User: The target is general secretion pathway protein GspF from Gammaproteobacteria.

Target sequence: MRRARTVEEYVAWMKDALYEVEDMRASIEYDEEGMGATKPFIEEIESSLKNVFKQMESGEYCWNTGDLSYISVIRELDESVVPFRQLLIRINDTHKNGLETEEE

Starting minibinder: MSEEEEIQEHVRRMRGILLRNVPSEGRARKILRRAEAYLRAGFEEDAWAYVQRKAEAGREETRRAQRSVN

Backbone model:
């Protein structure tokens, strides 16, 4: 599993993840009766991603720290519930370890 | 505290700052090696100024990328 190679790629992955989360939340609100118990978890993932963007804008974002807050949430969800689970994991790996370098 | 211990304490603090702010670990390690060279040459103030400039540049890179991706 590879980490992002540029900050722009990392941010693009986060924007893709946010799009998927917002799409899922809208589907739950529109016509997904069986998804009601999932809604608070989806909203928490959304909030976590948006908070990262706020921290980047303010200069408070820190690379190479512990897991992003949504990791504990996706750990509790069945993997069939979050089809973009691998994207979220790759984002977290990049957060924790920095950009993938091609230098030795 | 010995001179070596003092240098290593500075290096430890600088490493934390660089890893939190410089997006690439490889770049952070290069910066740290140069900062350590300044420390060992007796240029402590220059070493810290260098580290702070690189940390700020990393924060700016992150903010710029966040702003540029639609």
């Amino acid at each position: 599993m590879r980490r992002a190679r540029t900050v722009e790629e990392y941010v693009a992955w986060m924007k893709d993840a946010l799009y998927e989360v917002e799409d899922m939340r809208a589907s739950i609100e529109y016509d997904e009766e069986g998804m009601g118990a999932t809604k608070p978890f989806i909203e928490e993932i959304e909030s976590s991603l948006k908070n990262v963007f706020k921290q980047m804008e303010s200069g408070e974002y820190c690379w190479n720290t512990g897991d992003l807050s949504y990791i504990s949430v996706i750990r509790e969800l069945d993997e069939s519930v979050v089809p973009f689970r691998q994207l979220l994991i790759r984002i977290n790996d990049t957060h924790k370890n920095g950009l993938e370098t091609e230098e030795e | 505290m010995s001179e070596e211990e003092e240098i290593q304490e500075h290096v430890r603090r600088m490493r934390g700052i660089l890893l939190r702010n410089v997006p690439s670990e490889g770049r952070a390690r290069k910066i740290l090696r140069r900062a350590e060279a300044y420390l060992r040459a007796g240029f402590e103030e220059d070493a810290w100024a260098y580290v702070q400039r690189k940390a700020e540049a990393g924060r700016e890179e992150t903010r710029r990328a966040q702003r540029s991706v639609n």

Model: All structures and binding effects discussed here are predicted by a model, not measured in experiments.

User: What does R67P, in the binder's third helix, do?

Model: It scores below the starting design, which remains the template. Binder Arg67 forms a salt bridge with target Glu57, whereas proline touches target Lys15. Nearby, binder Val69 loses its packing against target Glu8, Val11 and Ala12. Proline probably distorts the end of the helix and displaces the tail.

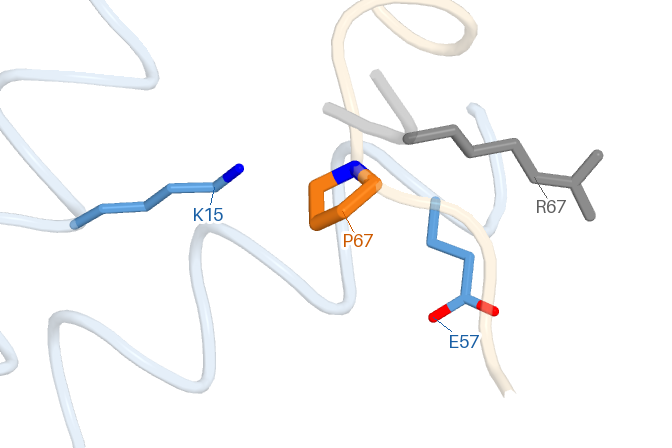
R67P beside target Lys15 and Glu57, with the old side chain gray, the new one orange and target residues blue. Throughout, dashed lines are the polar contacts of just the one model drawn; the text goes by what most predictions agree on, which may be fewer bonds.

User: And R63K, one turn earlier?

Model: Computed binding is about level, so the template keeps Arg63. Both side chains rest against target Glu57. The salt bridge from binder Arg67 to that glutamate disappears, which suggests it contributes little.

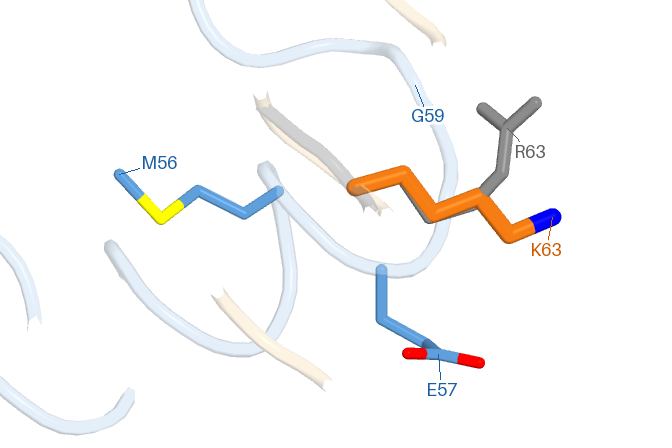
R63K with target Met56, Glu57 and Gly59.

User: What about R20I, in the first helix?

Model: It comes out far behind in the prediction and is dropped. Binder Arg20 lies against target Cys62 and shares a backbone-to-backbone hydrogen bond with target Trp63. The variant cannot be placed reliably, so its contacts are unknown. Isoleucine branches close to the backbone and may obstruct that close approach.

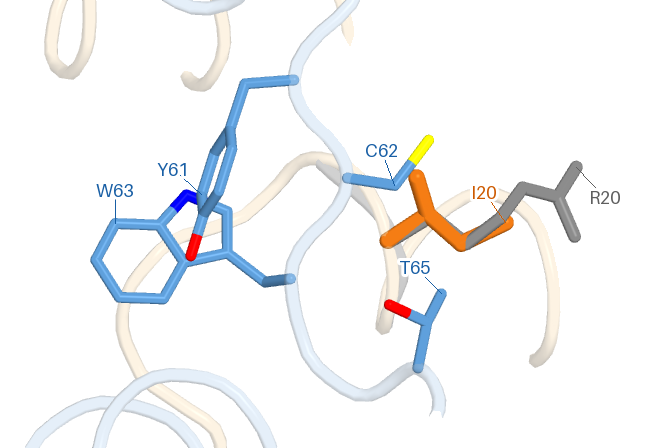
R20I laid onto the template's pose, with target Tyr61, Cys62, Trp63 and Thr65.

User: How does P23V, in the following loop, fare?

Model: Computed binding goes down sharply, and proline stays. Binder Pro23 nestles against target Val7, Trp63 and Leu99, with a main-chain hydrogen bond to Leu99. Valine yields no dependable binding arrangement. Since it is also nonpolar, the ring's shape and its restraint on the loop are likely what matter.

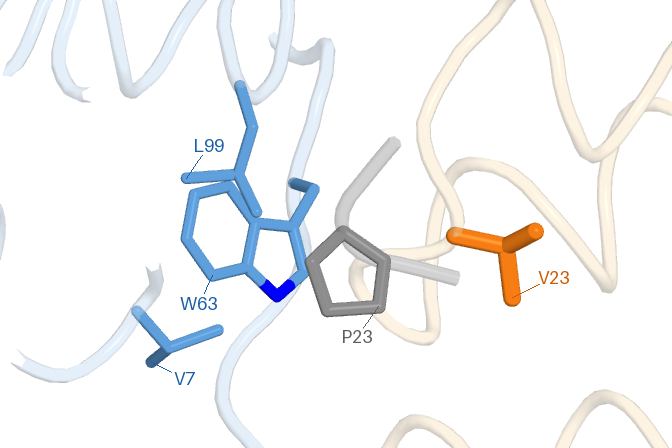
P23V superimposed on the template's pose, with target Val7, Trp63 and Leu99.

User: What happens with L19V, in the first helix?

Model: This change is computed to be unfavorable and is not kept. Binder Leu19 leans on target Asn64. Valine does too, and adds a backbone hydrogen bond to it, so the contacts do not explain the decline.

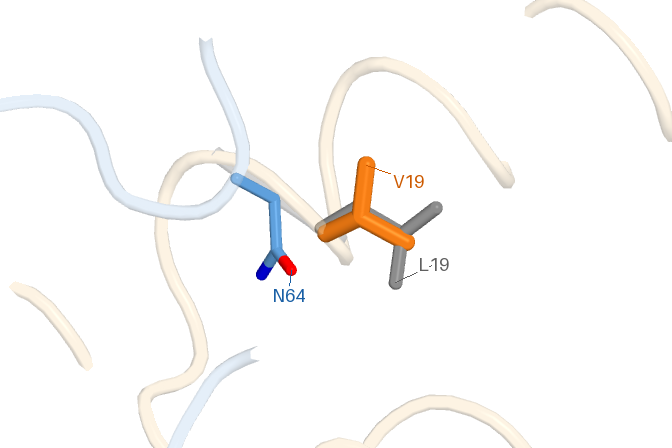
L19V next to target Asn64.

User: And Q66L, in the third helix?

Model: It scores above the template and takes its place. Binder Gln66 touches only target Met56, while leucine reaches target Phe53, Met56 and Glu57 and has a backbone hydrogen bond to target Lys15. Binder Thr62 also gains contact with target Val7. A nonpolar side chain plausibly suits the phenylalanine and methionine surface better than an amide, which is costly to remove from water.

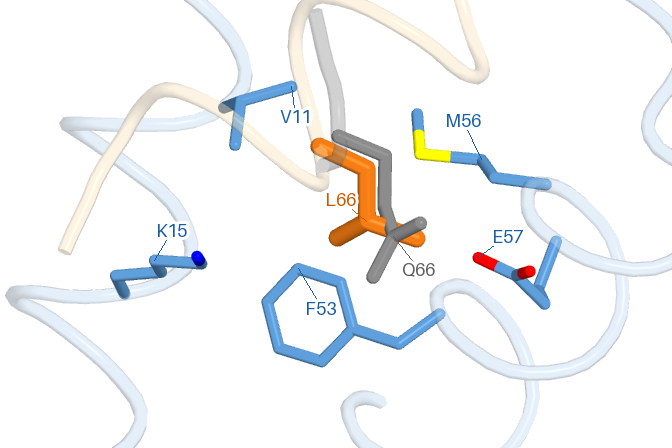
Q66L among target Val11, Lys15, Phe53, Met56 and Glu57.

User: What if R59L, in the third helix, comes with V69L, in the tail?

Model: The pair scores far below the template and is discarded. Binder Arg59 normally meets target Gly59, and binder Val69 fits against target Glu8, Val11, Ala12 and Lys15, with a backbone hydrogen bond to Lys15. The variant's placement is uncertain. Leucine might crowd the valine's site, but this step cannot separate the two changes.

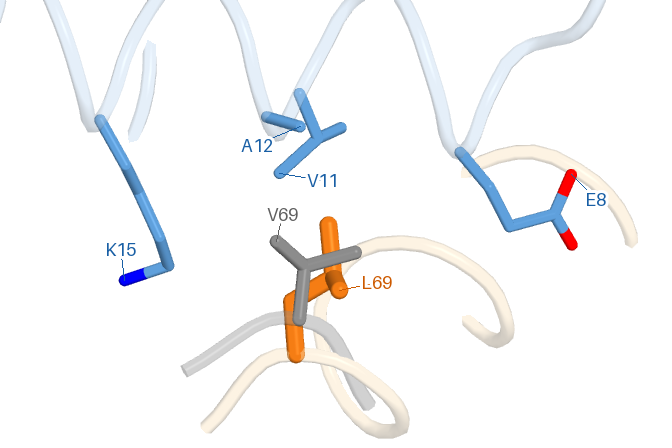
V69L with target Glu8, Val11, Ala12 and Lys15.

User: How about E61V with A65S, both in the third helix?

Model: Together they are computed to be strongly unfavorable, and neither is kept. Binder Glu61 rests on target Val7, which valine only grazes. Ser65 retains alanine's contacts with target Val7 and Glu8 and adds a hydrogen bond to Glu8. Elsewhere, binder Leu19 and Arg20 gain packing with target Asn64 and Thr65, respectively, while binder Arg59 loses target Gly59 and binder Thr62 loses target Val7. The third helix may sit less snugly, though either change could be responsible.

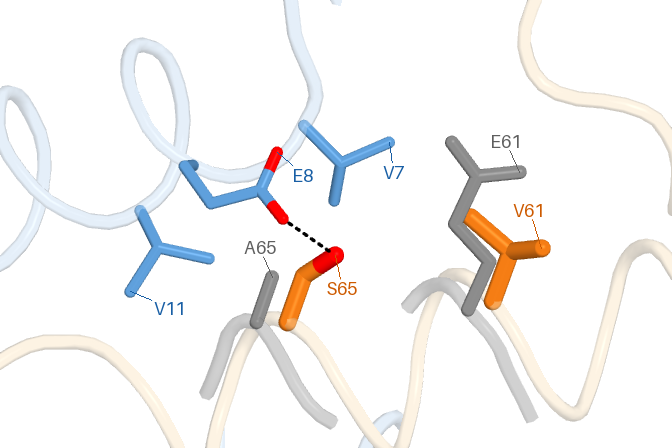
A65S and E61V near target Val7, Glu8 and Val11.

User: Returning to binder position 63, what does R63Q do?

Model: Computed binding goes down, so arginine remains. In this template, Arg63 lies along target Glu57 and hydrogen-bonds to its backbone. Glutamine keeps the bond but packs against target Gly59 instead. Binder Arg59 loses its contact with that glycine, and binder Arg67 loses its salt bridge. Since lysine is tolerated in the earlier step, a long, positive side chain seems to suit this acidic neighbor.

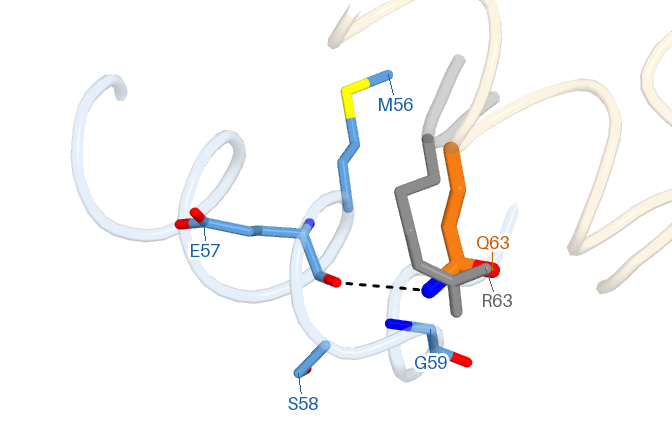
R63Q with target Met56, Glu57, Ser58 and Gly59.

User: What about E25K, in the second helix?

Model: It comes out ahead in the prediction and joins Q66L in the template. Binder Glu25 has no lasting contact with the target, whereas lysine reaches target Asn64 and Asn97. Its long, flexible side chain probably extends the interface, and reversing the charge may also help against a target that is acidic overall.

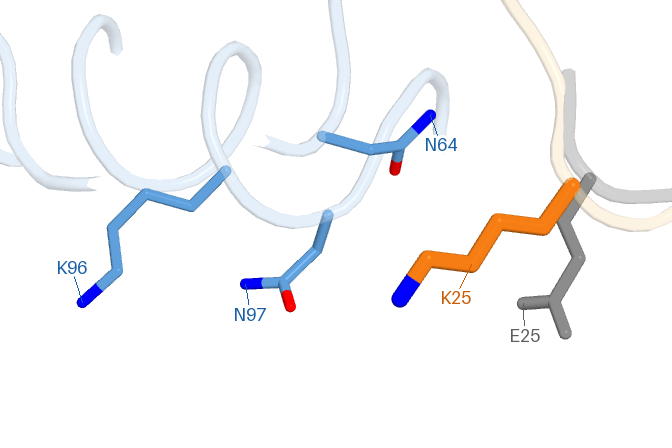
E25K near target Asn64, Lys96 and Asn97.

User: And R13I, in the first helix?

Model: The prediction hardly moves, and the template stands. Neither arginine nor isoleucine makes steady contact with the target here, so the added nonpolar surface appears to have no partner.

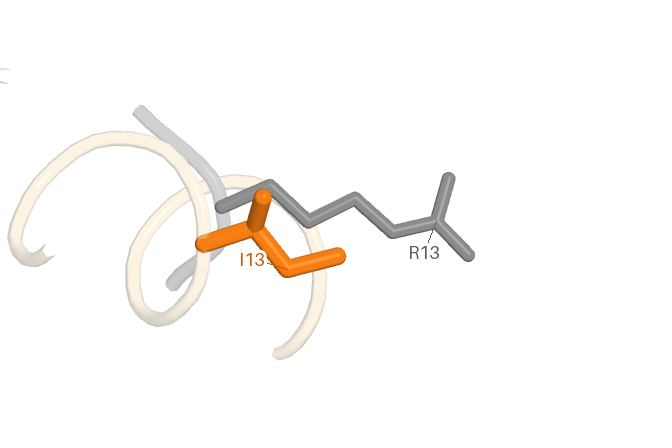
R13I, with no target residue close enough to draw.

User: How does K54Q, in the third helix, compare?

Model: It scores about the same as the template and is not adopted. Although this helix supplies much of the interface, neither lysine nor glutamine at this position engages the target consistently.

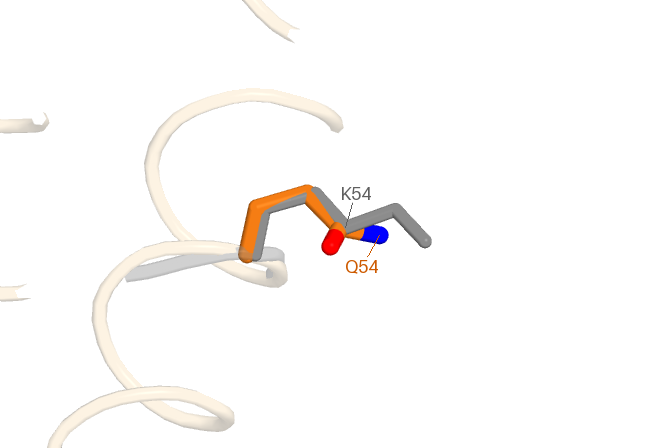
K54Q, with no target residue within drawing range.

User: What does E6R, early in the first helix, do?

Model: It is computed to be roughly neutral, so binder Glu6 stays. Neither side chain has a stable target contact. Compared with E25K, this suggests that added positive charge is not enough without a suitable location.

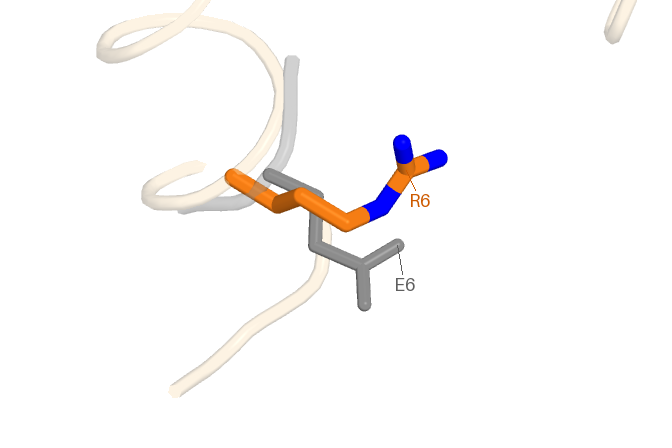
E6R, with no target residue near enough to show.

User: What happens with L66I, in the third helix?

Model: It comes out behind in the prediction, and leucine is retained. Isoleucine preserves the contacts with target Phe53, Met56 and Glu57 and the backbone hydrogen bond to target Lys15, and even adds target Val11. The contacts alone do not account for the loss. Isoleucine's branching may fit less comfortably or favor the helix less.

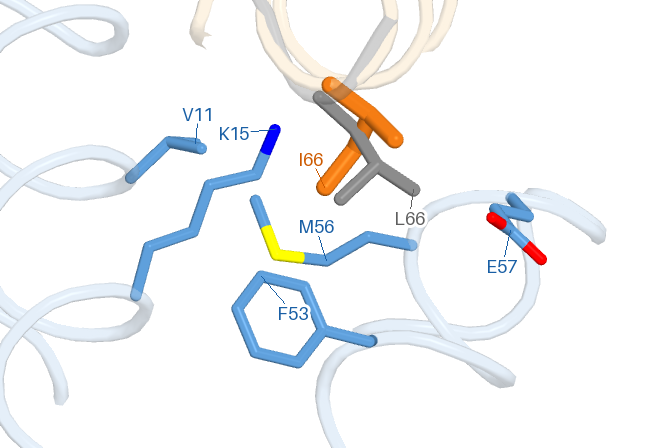
L66I among target Val11, Lys15, Phe53, Met56 and Glu57.

User: And V22W, in the loop after the first helix?

Model: Computed binding is essentially unchanged, so valine stays. Binder Val22 just brushes target Trp63 and Asn64. Tryptophan gains a backbone hydrogen bond to Asn64, but binder Lys25 loses that asparagine, and binder Pro23 and Glu61 both lose target Val7. The gain and losses may cancel.

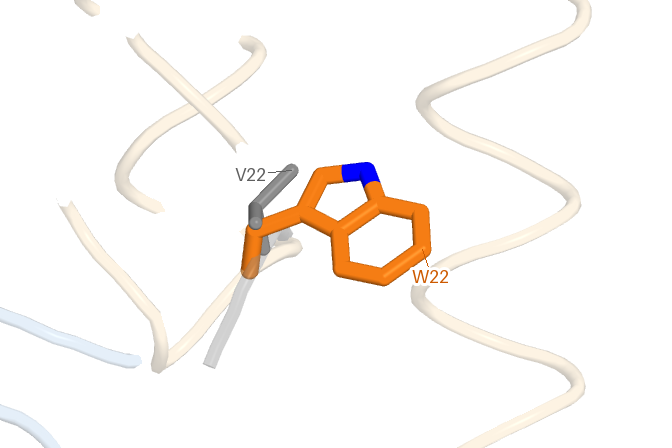
V22W, with no target residue close enough to be drawn.

User: What about A65L, in the third helix?

Model: It scores far below the template and is set aside. Binder Ala65 sits against target Val7 and Glu8, and with leucine no trustworthy complex emerges. There is probably room for little more than a methyl group. The earlier serine result is compatible with that, although E61V accompanies it.

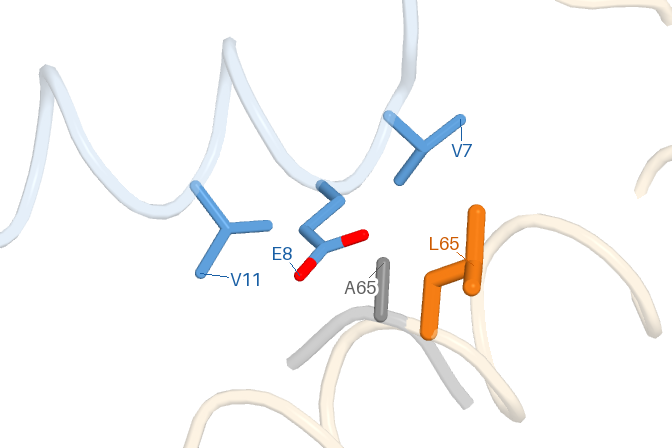
A65L with target Val7, Glu8 and Val11.

User: How does R67N, near the end of that helix, fare?

Model: It comes out about even in the prediction, and the template keeps Arg67. The salt bridge to target Glu57 gives way to a glancing contact. This supports the idea that proline's penalty here comes from disturbing the helix and tail more than from removing the charge.

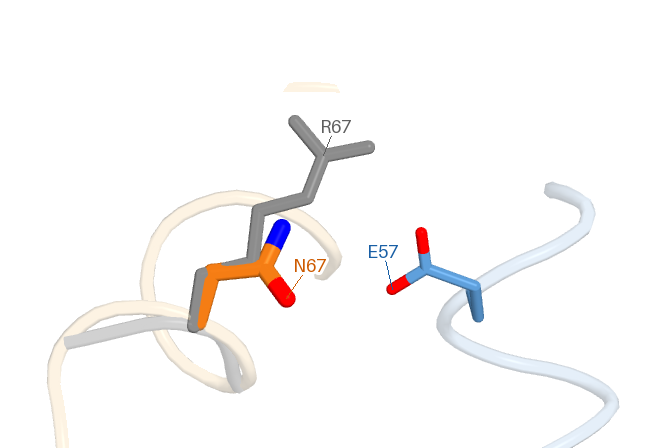
R67N beside target Glu57.

User: What about R53E together with T62V, both in the third helix?

Model: Computed binding goes up, and both changes enter the template. Binder position 53 has no steady target contact before or after. Binder Thr62 touches target Val7 and Met56 and hydrogen-bonds to target Trp63, whereas valine packs against all three. Binder Lys25 meanwhile loses contact with target Asn64. Replacing a hydroxyl with a methyl plausibly suits this nonpolar patch, but neither change is tested alone, so the credit belongs to the pair.

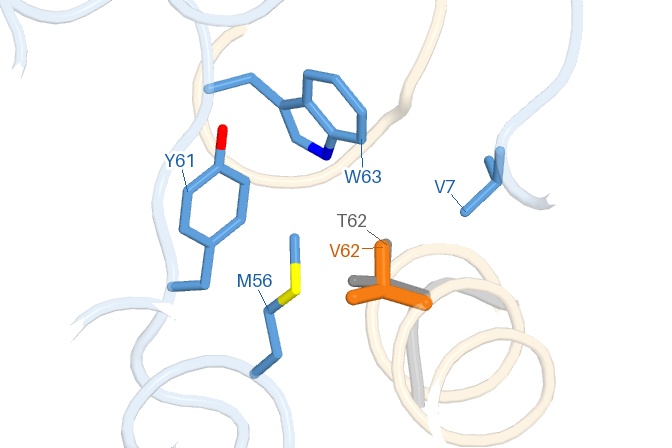
T62V among target Val7, Met56, Tyr61 and Trp63.

User: Which design is best overall?

Model: The one carrying E25K, R53E, T62V and Q66L. It scores far above the starting design, and its interface is predicted with confidence.

Final sequence: MSEEEEIQEHVRRMRGILLRNVPSKGRARKILRRAEAYLRAGFEEDAWAYVQEKAEAGREEVRRALRSVN

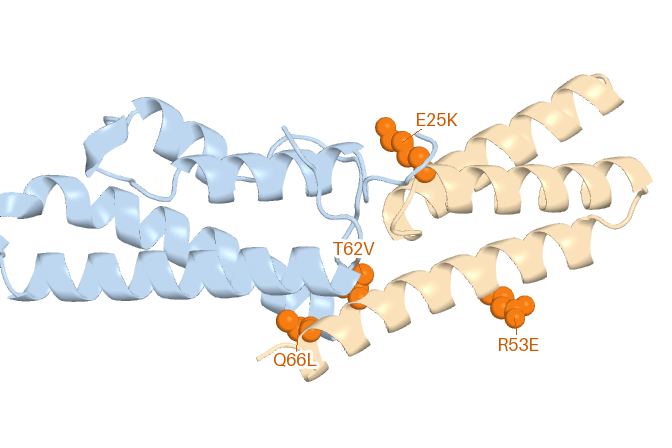
The final complex, with the target pale blue, the binder pale orange and side chains that differ from the start as orange spheres.

User: What does this target want from a binder?

Model: The predictions favor a closely fitted nonpolar face on the third helix and tail. That means Leu66 against target Phe53 and Met56, a small Ala65 against target Val7, Glu8 and Val11, and Val69 beside target Ala12 and Lys15. Val62, favored in company with Glu53, covers target Val7, Met56 and Trp63.

In the second contact region, they favor keeping binder Leu19, Arg20 and Pro23, which make backbone hydrogen bonds with target Asn64, Trp63 and Leu99, respectively. Long, positive side chains suit binder position 25, near target Asn97, and position 63, near target Glu57. The salt bridge from binder Arg67 appears dispensable, and the changes tried at binder positions 6, 13, 22 and 54 make little difference.

On the binder, the predictions argue against proline at 67, bulk at 65, glutamine at 63, and side chains that branch next to the backbone at 19, 20, 23 and 66. They also disfavor R59L with V69L, and E61V with A65S. Added nonpolar surface is expected to help only where its shape fits.